# A minibinder against a Bacillales DUF1027 protein

The target was a DUF1027 domain-containing protein from Bacillales, and the sequence used may represent one domain of it. Its binding site combined a helical segment, the neighbouring strands and nearby loops.

Target sequence: MIKVGDKYFEMIEQYRDCFDEEQFANRYSEILDKYDFVVGDFGYEQLRLKGFYKDSNKKVEISKRFATIQDYLLEYCNFGCAYFILRRIPERELKKLRAQEEIEANASDKLHDVKIAPSLPSDQKQKDS

Starting binder sequence: SDDEDDDYDDSDFEDLTPEELYRLSAKNFGRFRKAMRRGNPRKARRYFRRAIRYYMEGVRAAQ

Computed backbone of the complex, before any changes:
Amino acid sequence: MIKVGDKYFEMIEQYRDCFDEEQFANRYSEILDKYDFVVGDFGYEQLRLKGFYKDSNKKVEISKRFATIQDYLLEYCNFGCAYFILRRIPERELKKLRAQEEIEANASDKLHDVKIAPSLPSDQKQKDS
Amino acid sequence: SDDEDDDYDDSDFEDLTPEELYRLSAKNFGRFRKAMRRGNPRKARRYFRRAIRYYMEGVRAAQ
């Protein structure tokens, strides 16, 4: 899972292992927040990002819909340039992931700190293995 | 193994798990990349559309 600001993305497709989180974050702009998908490519020297909407969004121009990513890549990456395709994780899925993280944090949060054992010597470990 | 021999059937997505759908998506993305390298835009478009459709059906099934 990839984070930029308060947005989270999952990798749909990556060709030539080209994704670098720092590079993506440096190129990312909040203008991309409105899209459902972000395509990154290296058809030239530098990473380029382009946003696309899901196909069910009939209010937007067809050329900005997910199904047209292939035309973009064919024009720009037709002989195998590196690229990746990300999906922005919707809030419903984020709520689900946050709930799971909260459960896990409660279970393991005691392990992330240096324990200064003031008066609870008998409760130093929960579970290790 | 063979690119043309697959389990493709547009009408039967509802019987597949999200993991199966994502795997089919990845398989078709591989075919897309191959078609691009070979300079076959018609196959490239076909496989990309299949890959997207399998992915989006996987997302729906996971909800």

The 63-residue binder met this site with two helices. From helix 1, F29 lay against target I12 and E13, F32 against target Q70 and L73, and M36 against target L74, while R33 paired with target E13 and touched target Y15. From helix 2, A44, R45, F48 and I52 faced the target's helical segment, and Y55, M56 and V59 faced its strands.

All structures and binding outcomes here came from computed models of the complex, and none was measured. Each variant made one substitution in the working design, meaning the best design up to that point.

## Around target L73 and L74

Relative to the starting design, P41→Y was predicted to strongly disfavor complex formation. Binder P41, in helix 2, had only grazed target L74, and the tyrosine variant could not be placed reliably on the target. So slight a contact did not explain the loss. Proline restricts the backbone and often suits the beginning of a helix, so it may have helped shape the binder itself. P41 was kept.

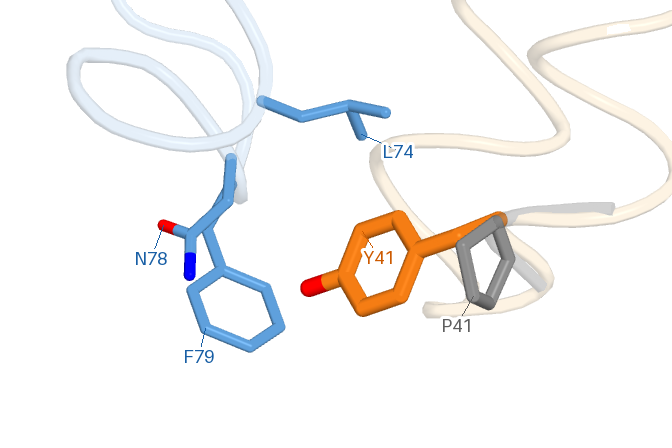
Binder P41→Y, with the variant laid onto the earlier design's pose, showing the old side chain in gray, the new one in orange and target L74, N78 and F79 in blue. Dashes in these pictures mark polar contacts in a single prediction; the text counts only contacts that most of the models share.

M36→Y, in helix 1, seemed to help binding in the prediction. Methionine had rested on target L74 alone. Tyrosine kept that contact, extended to target Y15, L73, G80 and Y83, and formed hydrogen bonds with the target backbone at N78 and C81. Its ring probably filled the space between helix, strands and loop more fully, while its hydroxyl could satisfy exposed backbone groups. This variant became the working design.

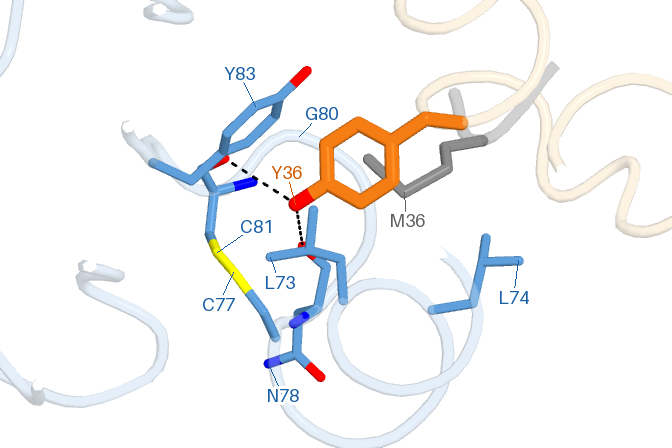
Binder M36→Y among target L73, L74, C77, N78, G80, C81 and Y83.

With F32→I, predicted binding dropped sharply. Binder F32, one helical turn from Y36, had lain against target Q70, L73 and Y83, whereas the isoleucine variant had no dependable binding orientation. Isoleucine is shorter and branches close to the backbone, so it probably could not span the surface that the flat ring had covered. The working design retained F32.

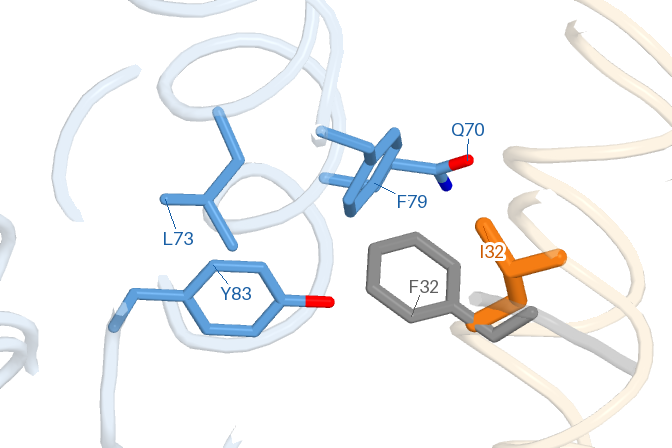
Binder F32→I beside target Q70, L73, F79 and Y83.

## The strand side, near target E10 and I12

For Y55→F, in helix 2, the computed call was weaker binding. Binder Y55 had hydrogen-bonded to target E10 and R87 while resting against I12 and R87. Phenylalanine still touched target E10 and I12, but lacked the hydroxyl for those bonds and no longer engaged R87. A new hydrogen bond from binder R33 to the backbone of target Q14 apparently did not compensate. The charged surroundings seemed to suit a ring with a polar tip, and Y55 stayed.

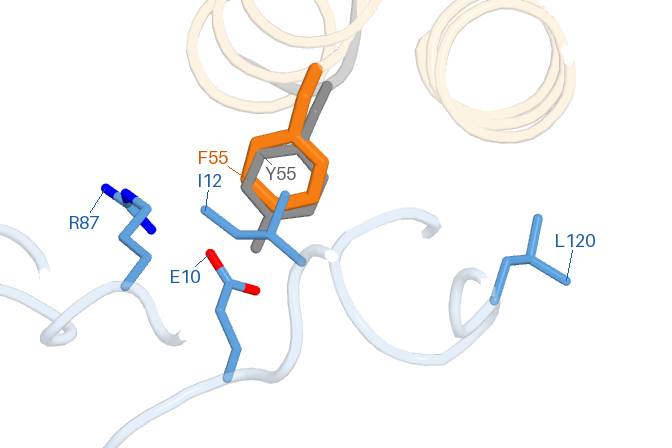
Binder Y55→F with target E10, I12, R87 and L120.

Compared with the working design, F29→T made complex formation much less favorable in the model. Binder F29, in helix 1, had covered target I12 and E13, and with threonine no trustworthy arrangement of the complex emerged. A phenyl ring can shield both an aliphatic side chain and the carbon stem of a glutamate. Threonine probably offered too little nonpolar surface, and it is also a poorer helix former. It was not adopted.

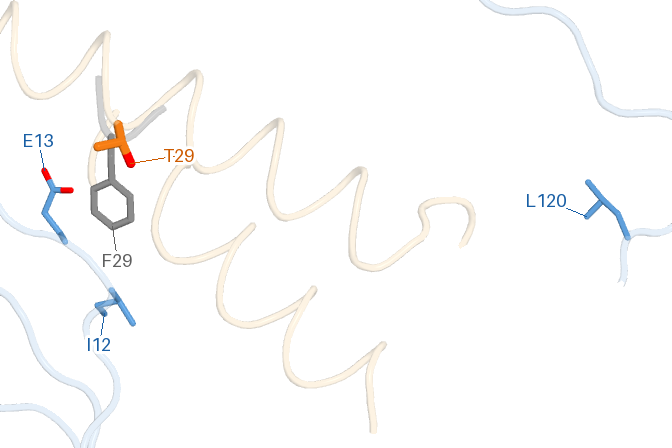
Binder F29→T with target I12, E13 and L120.

Y22→R, earlier in helix 1, appeared to help predicted binding. Neither the tyrosine nor the arginine held a consistent contact with the target, so the contacts did not explain the gain. An effect on long-range electrostatics or on the binder's own helix was possible but unproven. R22 joined Y36 in the working design.

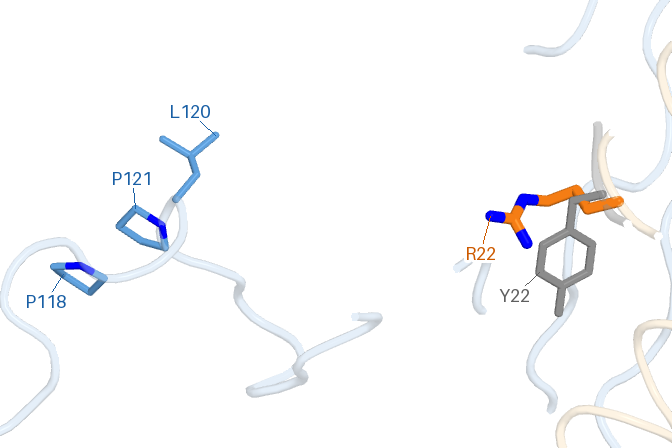
Binder Y22→R with target P118, L120 and P121.

When Y55→F was made with R22 present, modelled binding fell steeply. The ring still lay against target E10 and I12, but the hydrogen bonds to target E10 and R87 and the packing against R87 were gone. Binder I52 also lost its contact with target A67. Removing the hydroxyl had now been unfavorable in two backgrounds, suggesting that it helped seat helix 2. Tyrosine was retained.

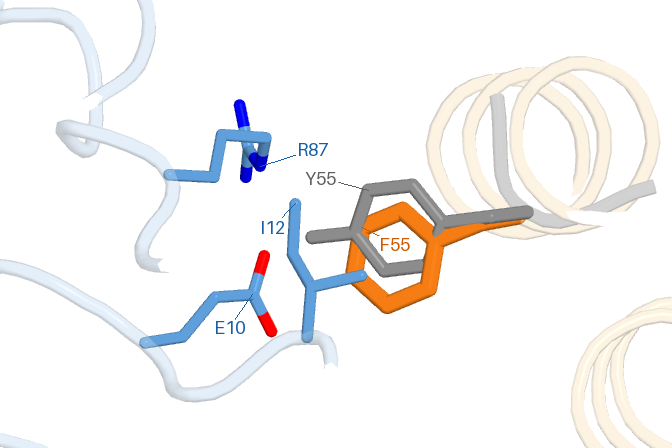
Binder Y55→F beside target E10, I12 and R87.

## The helical segment at target Q70

The prediction for F32→L was that binding went down. Where phenylalanine had fitted against target Q70, L73 and Y83, leucine only brushed Q70 and Y83. Nearby, binder Y36 gained packing and a hydrogen bond with target Q70, but lost target L73 and its bond to the C81 backbone. Binder P41 picked up target F79, and binder R33 stopped packing against target E13. Hydrophobic character alone seemed insufficient to replace the ring, and F32 stayed.

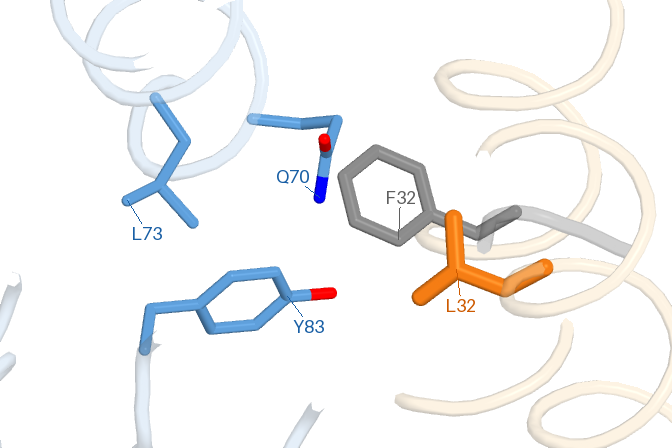
Binder F32→L beside target Q70, L73 and Y83.

Against the working design, R45→P was computed to disfavor complex formation. Binder R45, in helix 2, had touched target Q70 and formed a salt bridge with target D71. Proline kept only the Q70 contact. The cost could have come from the missing charge or from strain in the helix, since proline has no backbone amide hydrogen to donate. This variant did not separate the two effects, and it was set aside.

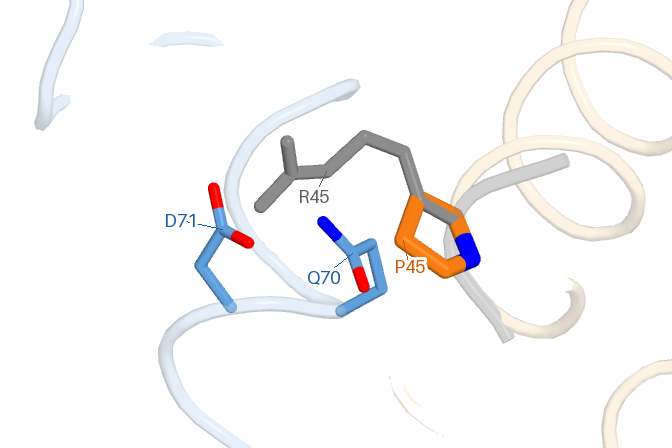
Binder R45→P facing target Q70 and D71.

## Across the strands, from target R87 to Y83

Y55→V seemed to hurt predicted binding severely. Binder Y55 had rested on target E10, I12 and R87 and bonded to both charged residues, while the valine variant found no convincing placement. Valine lacks the ring as well as the hydroxyl, so it presumably gave up even the packing that phenylalanine had preserved. Y55 remained.

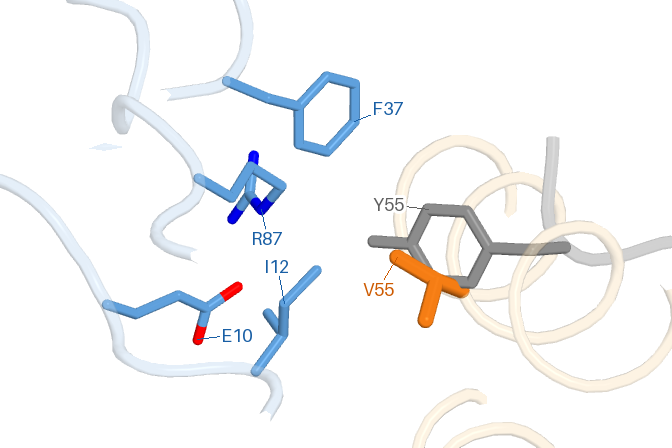
Binder Y55→V with target E10, I12, F37 and R87.

Given R33→N, in helix 1, expected binding rose. Arginine had lain along target E13 and Y15 and formed a salt bridge with E13. Asparagine instead hydrogen-bonded to target E13 and Y83 and sat against the target tyrosines Y15 and Y83. A short, neutral amide may have matched this partly aromatic, partly polar patch more closely, with less flexibility to lose than arginine. N33 was carried forward alongside R22 and Y36.

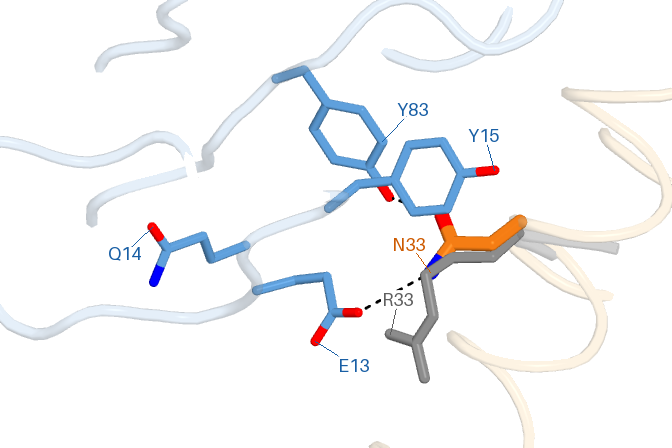
Binder R33→N among target E13, Q14, Y15 and Y83.

For F32→V, the call was a large fall in predicted binding. Valine kept none of the ring's contacts with target Q70, L73 and Y83, and the binder shifted on the target. Binder N33 lost its hydrogen bond to target E13, and binder Y36 lost target Y15 and L73, although binder F48 gained L73. Together with the isoleucine and leucine variants, this suggested that F32 helped position its neighbours, and that side chains branched near the backbone replaced it least well. F32 was kept.

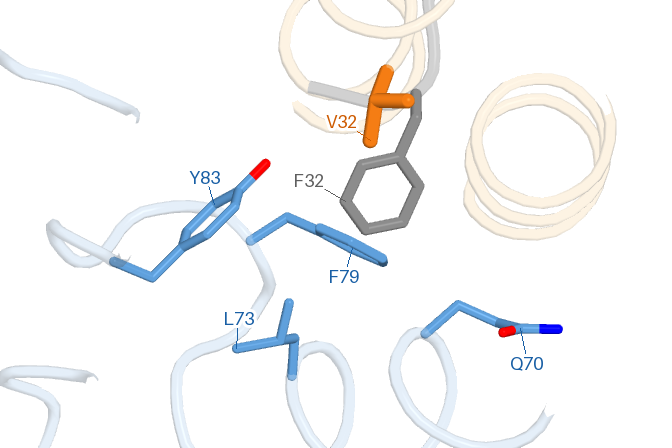
Binder F32→V with target Q70, L73, F79 and Y83.

Relative to the working design that now carried N33, F29→T was again predicted to disfavor the complex strongly. Binder F29 had still covered target I12 and E13, and the threonine variant again could not be positioned with any certainty. The intervening substitutions had apparently not made this ring dispensable, so it stayed.

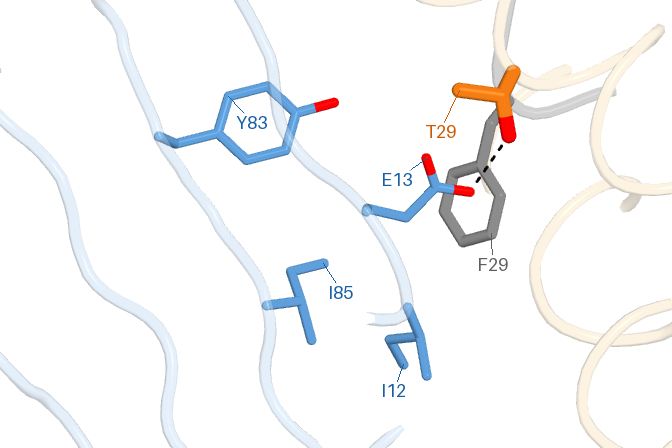
Binder F29→T with target I12, E13, Y83 and I85.

## The rim at target E10 and the loop at C81

The reversion R22→Y seemed not to matter for computed binding. In the working design, binder R22 by now formed a salt bridge with target E10. Tyrosine made no lasting target contact, and packing was also lost between binder Y36 and target L74 and between binder Y55 and target E10. The earlier advantage of arginine was therefore not reproduced in this background, for reasons the contacts left unclear. R22 was retained.

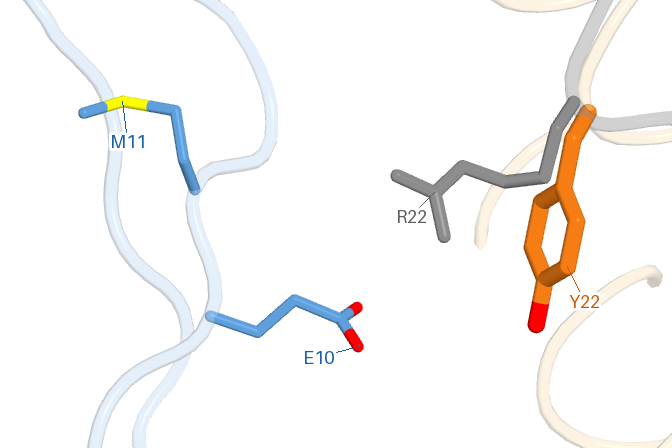
Binder R22→Y near target E10 and M11.

With R22→E, predicted binding stayed about level. The salt bridge to target E10 disappeared and glutamate found no stable partner on the target, while binder Y36 gained a contact with target C77. Tolerance of a reversed charge suggested that the bridge contributed little, as is common for ion pairs exposed to water. The working design was unchanged.

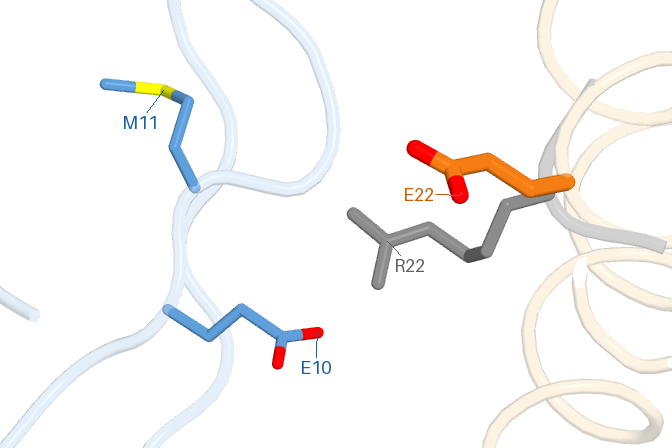
Binder R22→E near target E10 and M11.

For Y36→R, modelled binding was essentially flat. Arginine kept the tyrosine's packing against target L74 and Y83 and its hydrogen bond to the C81 backbone, and added a bond to the backbone of target C77. It gave up packing against target Y15, L73, G80 and C81. Elsewhere, binder R22 gained a bond to the backbone of target M11, and binder F48 lost target F66. Both side chains offered a long body with a hydrogen-bond donor at the tip, which methionine lacked and which may have mattered more than aromaticity. Y36 stayed.

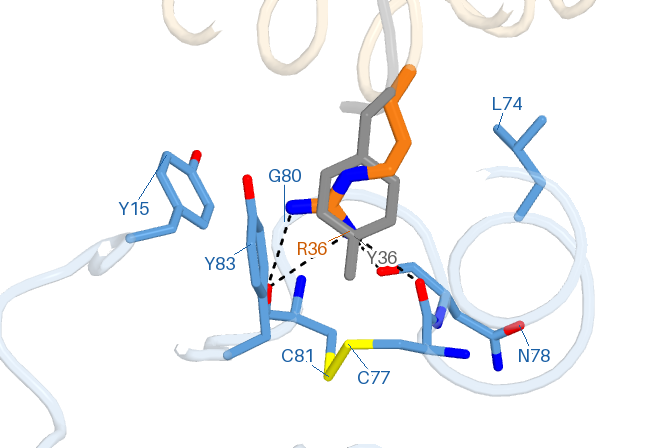
Binder Y36→R among target Y15, L74, C77, N78, G80, C81 and Y83.

## The interface as a whole

The best design overall carried Y22→R, R33→N and M36→Y. Its predicted binding was far better than that of the starting design, and its interface was modelled with confidence.

Final binder sequence: SDDEDDDYDDSDFEDLTPEELRRLSAKNFGRFNKAYRRGNPRKARRYFRRAIRYYMEGVRAAQ

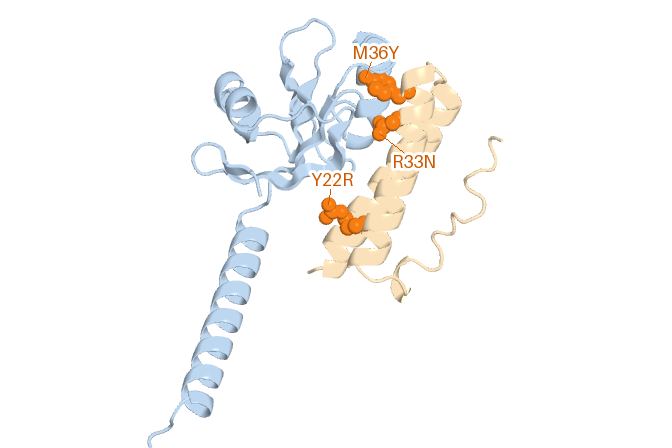
The whole final complex, with the target in pale blue, the binder in pale orange and the substituted binder side chains R22, N33 and Y36 as orange spheres.

The predictions favored a binder anchored by aromatic side chains: F29 over target I12 and E13, F32 against target Q70, L73 and Y83, and Y55 with its hydroxyl bonded to target E10 and R87. At binder position 36, they favored a long side chain able to rest on target L74 and Y83 and hydrogen-bond to the loop backbone around C81, with tyrosine and arginine serving about equally. At binder position 33, a compact asparagine linking target E13 and Y83 was preferred to arginine.

Binder position 22 accepted arginine, tyrosine or glutamate in the final background. Binder F48, I52, M56 and V59 supplied a nonpolar face along helix 2, and binder Q63 hydrogen-bonded to target E93, but these positions were never varied, so their preferences remained untested.

The changes to avoid in the binder, according to the predictions, were replacing the rings at 29, 32 or 55 with smaller branched side chains, removing the Y55 hydroxyl, exchanging P41 for tyrosine and putting proline in place of R45. Overall, the models favored broad ring packing on this target, supported by hydrogen bonds to its strand side chains and loop backbone.